Client: The target is a bacterial four helix bundle protein, and the starting design is an 89-residue minibinder. How does it sit on the target?

Target sequence: MKYQRFEDLPVWKASANLAQAMFEFTECDLFRRHLGFRDQMERAVLSISNNIAEGFERGSNNELLAYLYIARGSAGEVRSMLRILEFWQKFSGYKPQIAELRKNTELISRQLHGWIEQVKRSGFRGQRHLNVVKPPKPLRHPAEQQKSSPER

Starting binder sequence: MTIEDLRDMIKPLLARIKHYEEEVADEAEEIAELEAKLEDDDTSDEEKEEYRERIARLRRLMRLEKGEIKQETRLVEKFEKEIEELENQ

Backbone model:
């Protein structure tokens, strides 16, 4: 099925869900003395979904690629900040939540990488308006590949 | 990727960088005006506190915008390097 709106893109949905989960996490009191760090993390996570949406609305694959590169860079920033929190004793009580946010960020980054490579290979100008190339499925983490769970 | 493809990707990034640079400049100018008001003896203590809070918020916004400029400038530099490599083939 062709994607007609950015809301239908699996990677956009994943990035929007990540942003919501991030804002819920950043409400914790530990950030009250680190407002600059919180602000940077919130900006970076929104930049992922916003740049996916802007790139989708552009009229050429080269413009789409520029915005996808920004989104992937922002995912890298989010992952970096989550790793800092993971090694920070102050946040040790939040390790499972931080790990889940990082896992989801890494999945989005892999989806963006695959989409960028697919667009670079295709060169289709006629598909950029209504027939956006589907992002490839993210590679599952090796530990996750050993299990398959029934879907809901 | 061709050189033309890379230039087409750079163009929207440069426009976005310029927009953020203009926002930072406007915010810096507002901060300077507010700082002058903090030095005015006719400004009440309540007004001074309000101005200090506004300055802090503007400085935080400027840091975020400078972060965007830095990220996008590095991406432009990456693409410019790729152009140079293609020109040297």
């Amino acid at each position: 099925m062709k994607y007609q709106r950015f809301e239908d893109l699996p990677v956009w949905k994943a990035s929007a869900n990540l942003a919501q989960a991030m804002f819920e996490f950043t409400e914790c009191d530990l950030f009250r003395r680190h407002l600059g760090f919180r602000d940077q993390m919130e900006r970076a996570v929104l930049s992922i979904s916003n740049n996916i949406a802007e790139g989708f609305e552009r009229g050429s694959n080269n413009e789409l690629l520029a915005y996808l590169y920004i989104a992937r860079g922002s995912a890298g920033e989010v992952r970096s900040m989550l790793r800092i929190l993971e090694f920070w004793q102050k946040f040790s009580g939040y390790k499972p939540q931080i790990a889940e946010l990082r896992k989801n960020t890494e999945l989005i980054s892999r989806q963006l990488h695959g989409w960028i490579e697919q667009v670079k290979r295709s060169g289709f100008r006629g598909q950029r308006h209504l027939n956006v190339v589907k992002p490839p499925k993210p590679l599952r983490h090796p530990a996750e590949q050993q299990k398959s769970s029934p879907e809901r | 990727m061709t050189i033309e493809d890379l230039r087409d990707m750079i163009k929207p990034l440069l426009a976005r960088i310029k927009h953020y640079e203009e926002e930072v400049a406007d915010e810096a100018e507002e901060i300077a005006e507010l700082e002058a008001k903090l030095e005015d003896d006719d400004t009440s203590d309540e007004e001074k506190e309000e101005y200090r809070e506004r300055i802090a918020r503007l400085r935080r916004l400027m840091r975020l915008e400078k972060g965007e400029i830095k990220q996008e400038t590095r991406l432009v530099e990456k693409f410019e390097k790729e152009i140079e490599e293609l020109e040297n083939q």

Consultant: It lays two helices against a largely helical surface. All structures and binding effects here are computed estimates that no experiment has checked.

On the binder's first helix, D5 and D8 hydrogen bond to target N62, and M9 rests against target N62, L65 and Y69. Binder L13 meets target A66 and I70, while binder R16 reaches target N51, E54 and Y67.

On the second helix, binder R60 and L64 lie by target D39, and binder E68 forms a salt bridge with target R43. Binder Q71 hydrogen bonds to target S74 and the backbone of I70. Binder E72, L75 and F79 cover the target's Y69 and I70 between them.

Client: What does the first trial, P12->M in the binder's first helix, do?

Consultant: Predicted affinity is essentially unchanged. Proline only grazes target A66 and Y67, whereas methionine lies against target N62 and E63. However, binder M9 loses target Y69, L13 loses target A66, and R16 loses its hydrogen bond to target N51. The gains and losses may cancel. The starting design remains the current lead.

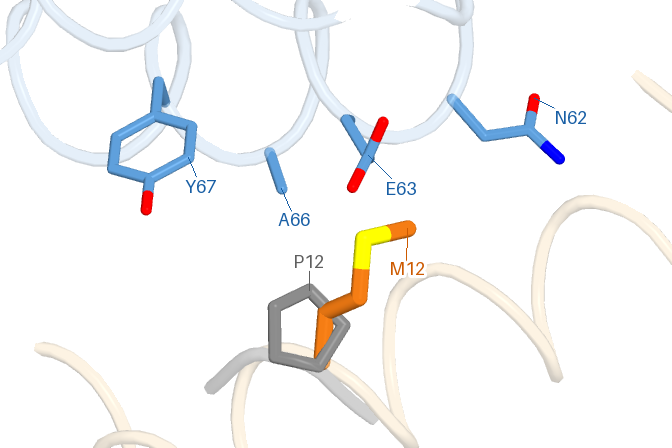
Binder change P12->M beside target N62, E63, A66 and Y67, with the old side chain gray, the new one orange and target residues blue. In every panel, a dashed line is a polar contact in that particular model; a bond that most other predictions lack is treated as absent in the text.

Client: And F79->Y, toward the end of the second helix?

Consultant: That brings a large predicted loss. Phenylalanine leans on target Y69, and with tyrosine the binder has no reliable modeled placement. The added hydroxyl may lack room or a hydrogen bonding partner, though there are no new contacts to check that against. F79 stays.

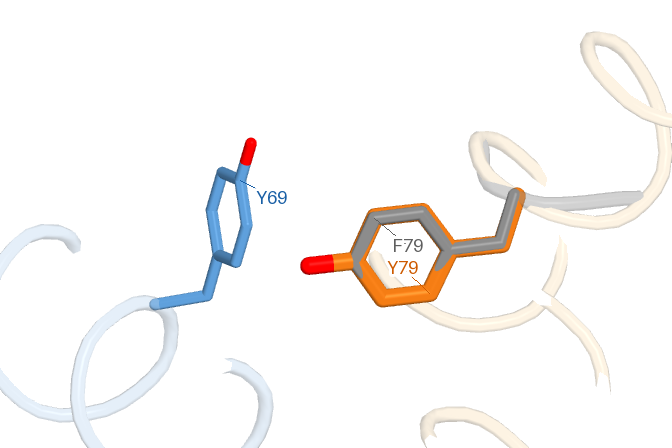
Binder change F79->Y near target Y69, with the variant laid onto the earlier design's pose.

Client: How does L13->F fare on the first helix?

Consultant: The binder is predicted to bind much more weakly. Leucine fits against target A66 and I70, while the phenylalanine variant finds no convincing arrangement. Both side chains are hydrophobic, so the likely issue is the size and shape of a rigid ring between closely spaced helices. Leucine is retained.

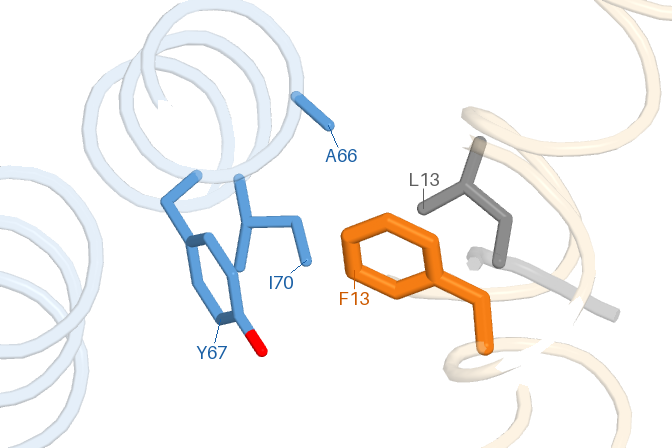
Binder change L13->F with target A66, Y67 and I70.

Client: What about L64->Y on the second helix?

Consultant: Predicted affinity is higher. Leucine touches target D39 and R43, whereas tyrosine lies along target R43 and S47 and hydrogen bonds to N50. Binder E68 also gains hydrogen bonds to target S47 and N51, and P12 meets target E63, although Q71 loses its bond to the target's I70 backbone.

Tyrosine seems suited to this polar stretch because its ring supplies contact surface while its hydroxyl reaches a partner. The variant with Y64 becomes the current lead.

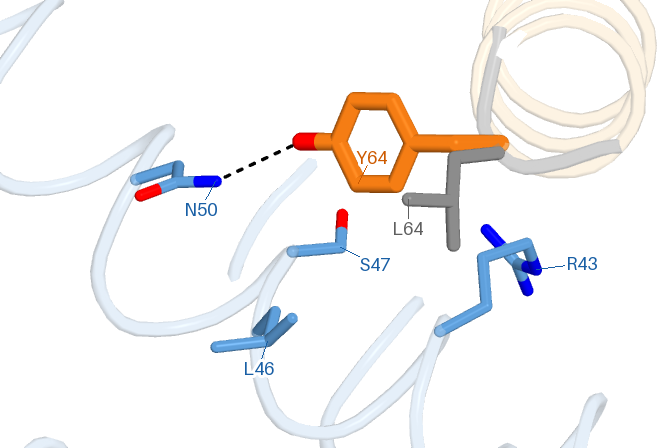
Binder change L64->Y with target R43, L46, S47 and N50, the old binder laid onto the new pose.

Client: What happens with E68->I, one helical turn along?

Consultant: It is predicted to destabilize the complex severely. In the current lead, glutamate pairs with target R43 and hydrogen bonds to target S47 and N51. With isoleucine, no dependable binding position emerges. Its side chain can make none of those bonds, and it would probably leave polar target groups covered but unpartnered. E68 is kept.

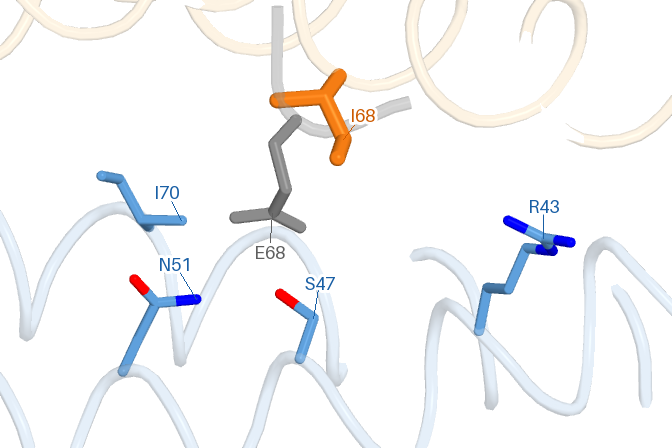
Binder change E68->I among target R43, S47, N51 and I70.

Client: And L75->W, farther along that helix?

Consultant: Predicted affinity falls. Tryptophan touches target Y69 and I70, just as leucine does, but the binder shifts. Binder D5, P12 and L61 pick up target F124, Y67 and K147 respectively, while Y64 comes away from target S47. The bulky ring may be accommodated at the expense of the fit elsewhere, so extra contacts need not mean an improvement. The current lead keeps L75.

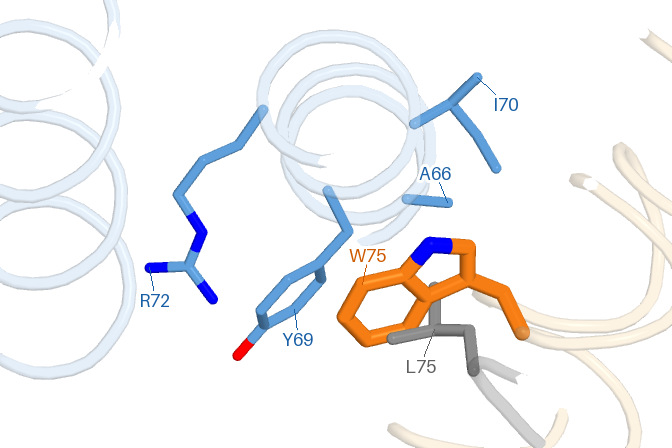
Binder change L75->W beside target A66, Y69, I70 and R72.

Client: What does R16->E do on the first helix?

Consultant: Predicted affinity drops sharply. Arginine forms a salt bridge with target E54, hydrogen bonds to N51 and rests on Y67. Glutamate keeps the Y67 contact but loses both polar links and puts a negative charge near E54. The binder moves, and its Y64 loses target S47. Replacing attraction with repulsion plausibly contributes, and the change is discarded.

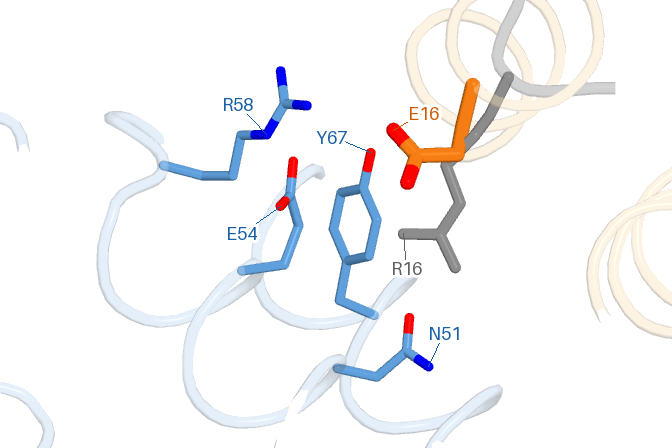
Binder change R16->E with target N51, E54, R58 and Y67.

Client: And R16->F at the same position?

Consultant: Here too the predicted loss is large. Arginine's links to target N51, E54 and Y67 give way to a complex that cannot be modeled with confidence. Phenylalanine is uncharged, so repulsion cannot explain both substitutions. What they share is the removal of a long, positive hydrogen bond donor, which suggests that is what this site needs. R16 stays.

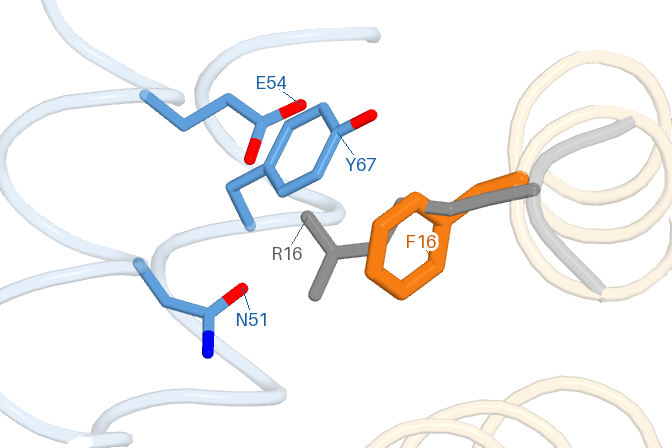
Binder change R16->F near target N51, E54 and Y67, with the variant laid onto the earlier design's pose.

Client: How does R63->F turn out on the second helix?

Consultant: It leaves predicted affinity about level. Arginine's salt bridge with target D39 is replaced by a ring lying against target D39, Q40 and R43, and binder D5 gains contact with target F124. The added surface may roughly compensate for the lost charge pair. The current lead is unchanged.

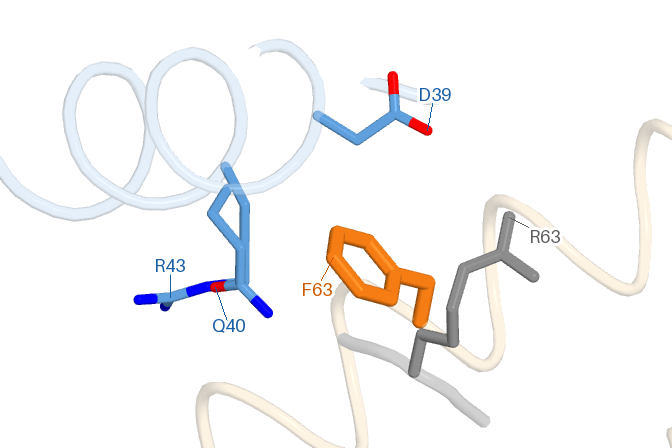
Binder change R63->F beside target D39, Q40 and R43.

Client: What about the binder's E39->A, in its first helix?

Consultant: There is no appreciable predicted gain or loss. Neither glutamate nor alanine keeps up any contact with the target, which fits a position outside the interface. The change is not carried forward.

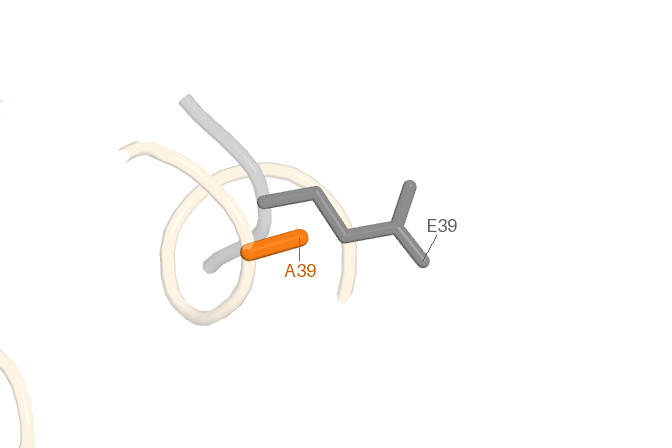
Binder change E39->A, with no target residue close enough to be drawn.

Client: And Q71->W on the second helix?

Consultant: Predicted affinity is far lower. Glutamine nestles against target I70 and S74 and hydrogen bonds to the serine. The tryptophan variant has no trustworthy docked arrangement. Its ring is probably too large here and unable to reproduce glutamine's hydrogen bonding. Q71 remains.

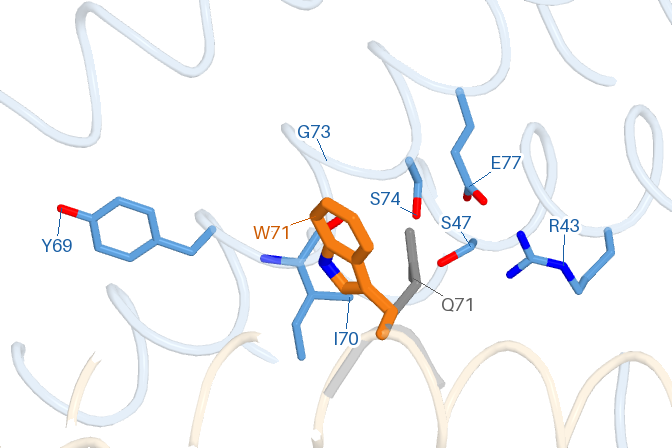
Binder change Q71->W with target R43, S47, Y69, I70, G73, S74 and E77.

Client: What does R63->L give?

Consultant: The binder is predicted to bind more tightly. Leucine rests against target D39 in place of arginine's salt bridge. Binder D5 gains target F124, and Q71 gains a hydrogen bond to the target's S74 backbone, while E68 loses its salt bridge with target R43.

Together with the phenylalanine result, this suggests the charge at position 63 is dispensable. Leucine's compact shape and preference for helices may help, but the contacts do not explain why it does better than the ring, which touches more of the target. The current lead now carries L63 and Y64.

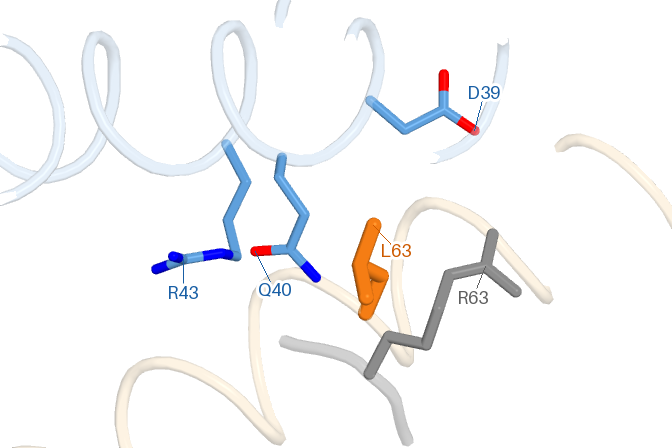
Binder change R63->L beside target D39, Q40 and R43.

Client: How about M9->I on the first helix?

Consultant: The change is predicted to destabilize the complex greatly. Methionine lies against target N62 and L65. Isoleucine keeps N62 but exchanges L65 for A66, and neighboring binder D8 loses its hydrogen bond to target N62. A shorter side chain that branches near the backbone may be unable to match methionine's flexible reach. M9 is retained.

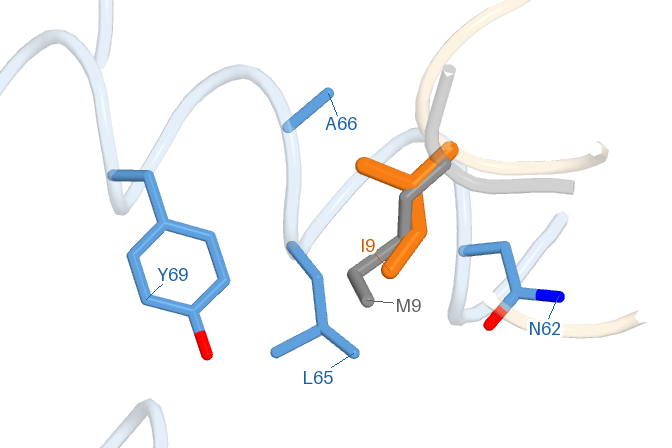
Binder change M9->I with target N62, L65, A66 and Y69.

Client: And G67->E on the second helix?

Consultant: Predicted affinity falls steeply. Glycine only brushes target R43, and with glutamate the binder's placement becomes uncertain. Although an acid could in principle pair with that arginine, glycine's lack of a side chain may be what lets the helices approach closely. G67 stays.

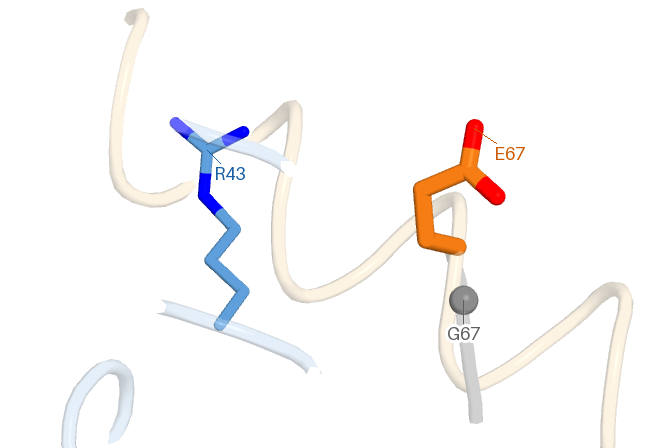
Binder change G67->E near target R43.

Client: What does P12->I do on the first helix?

Consultant: Predicted affinity rises. Proline in the current lead touches target E63, and isoleucine touches both N62 and E63. As the binder shifts, its D5 gains a hydrogen bond to target N62, its E27 forms a salt bridge with target K147, and its L61 meets that lysine too. Binder M1 and D5 leave target F124, and D8 no longer lies as closely against target N62.

Methionine reached the same two target residues with no predicted gain, so neither those contacts nor removing proline is a full explanation. Isoleucine's shape may seat the helix better, though methionine was tried before the changes at 63 and 64. I12 joins the current lead.

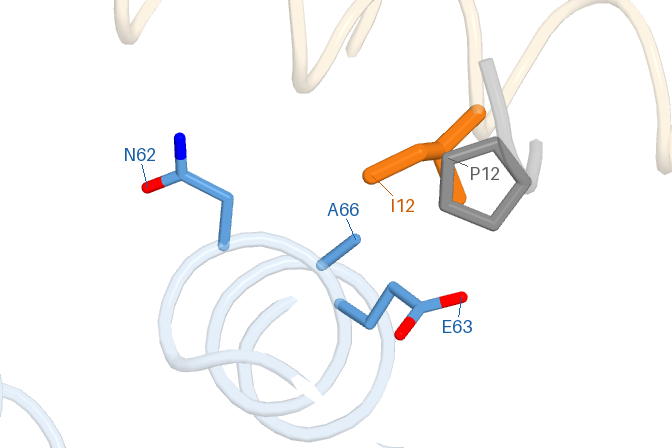
Binder change P12->I beside target N62, E63 and A66.

Client: Which design is best overall?

Consultant: The one combining L64->Y, R63->L and P12->I. Its predicted affinity is much higher than the starting design's, and its interface is modeled with confidence.

Final binder sequence: MTIEDLRDMIKILLARIKHYEEEVADEAEEIAELEAKLEDDDTSDEEKEEYRERIARLRRLMLYEKGEIKQETRLVEKFEKEIEELENQ

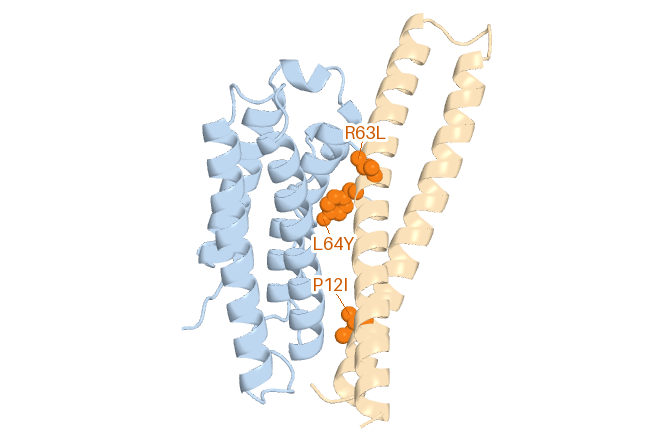
The whole final complex, with the target pale blue, the binder pale orange and the side chains that differ from the start as orange spheres.

Client: So what does this target want from a binder?

Consultant: The predictions favor a closely fitted hydrophobic patch over target L65, A66, Y69 and I70, supplied by flexible methionine at binder position 9, leucines at 13 and 75, and phenylalanine at 79. At its edges they favor compact, branched side chains: binder I12 against target N62 and E63, and L63 against target D39.

The polar surface calls for matched partners. Binder R16 offers positive charge to target E54 and a hydrogen bond to N51. Binder Y64 lays a ring along target R43, L46 and S47 and bonds to N50, while E68 bonds to target S47 and N51. Binder Q71 provides a modestly sized polar group, which ends up bonded to target E77. Binder D5 and D8 bond to target N62, though neither was varied.

The predictions argue against larger rings at binder positions 13, 71 and 75, an added hydroxyl at 79, isoleucine at 9, and glutamate in place of G67. They also disfavor removing the polar partners at 16 and 68, even for hydrophobic side chains that might seem to offer more contact.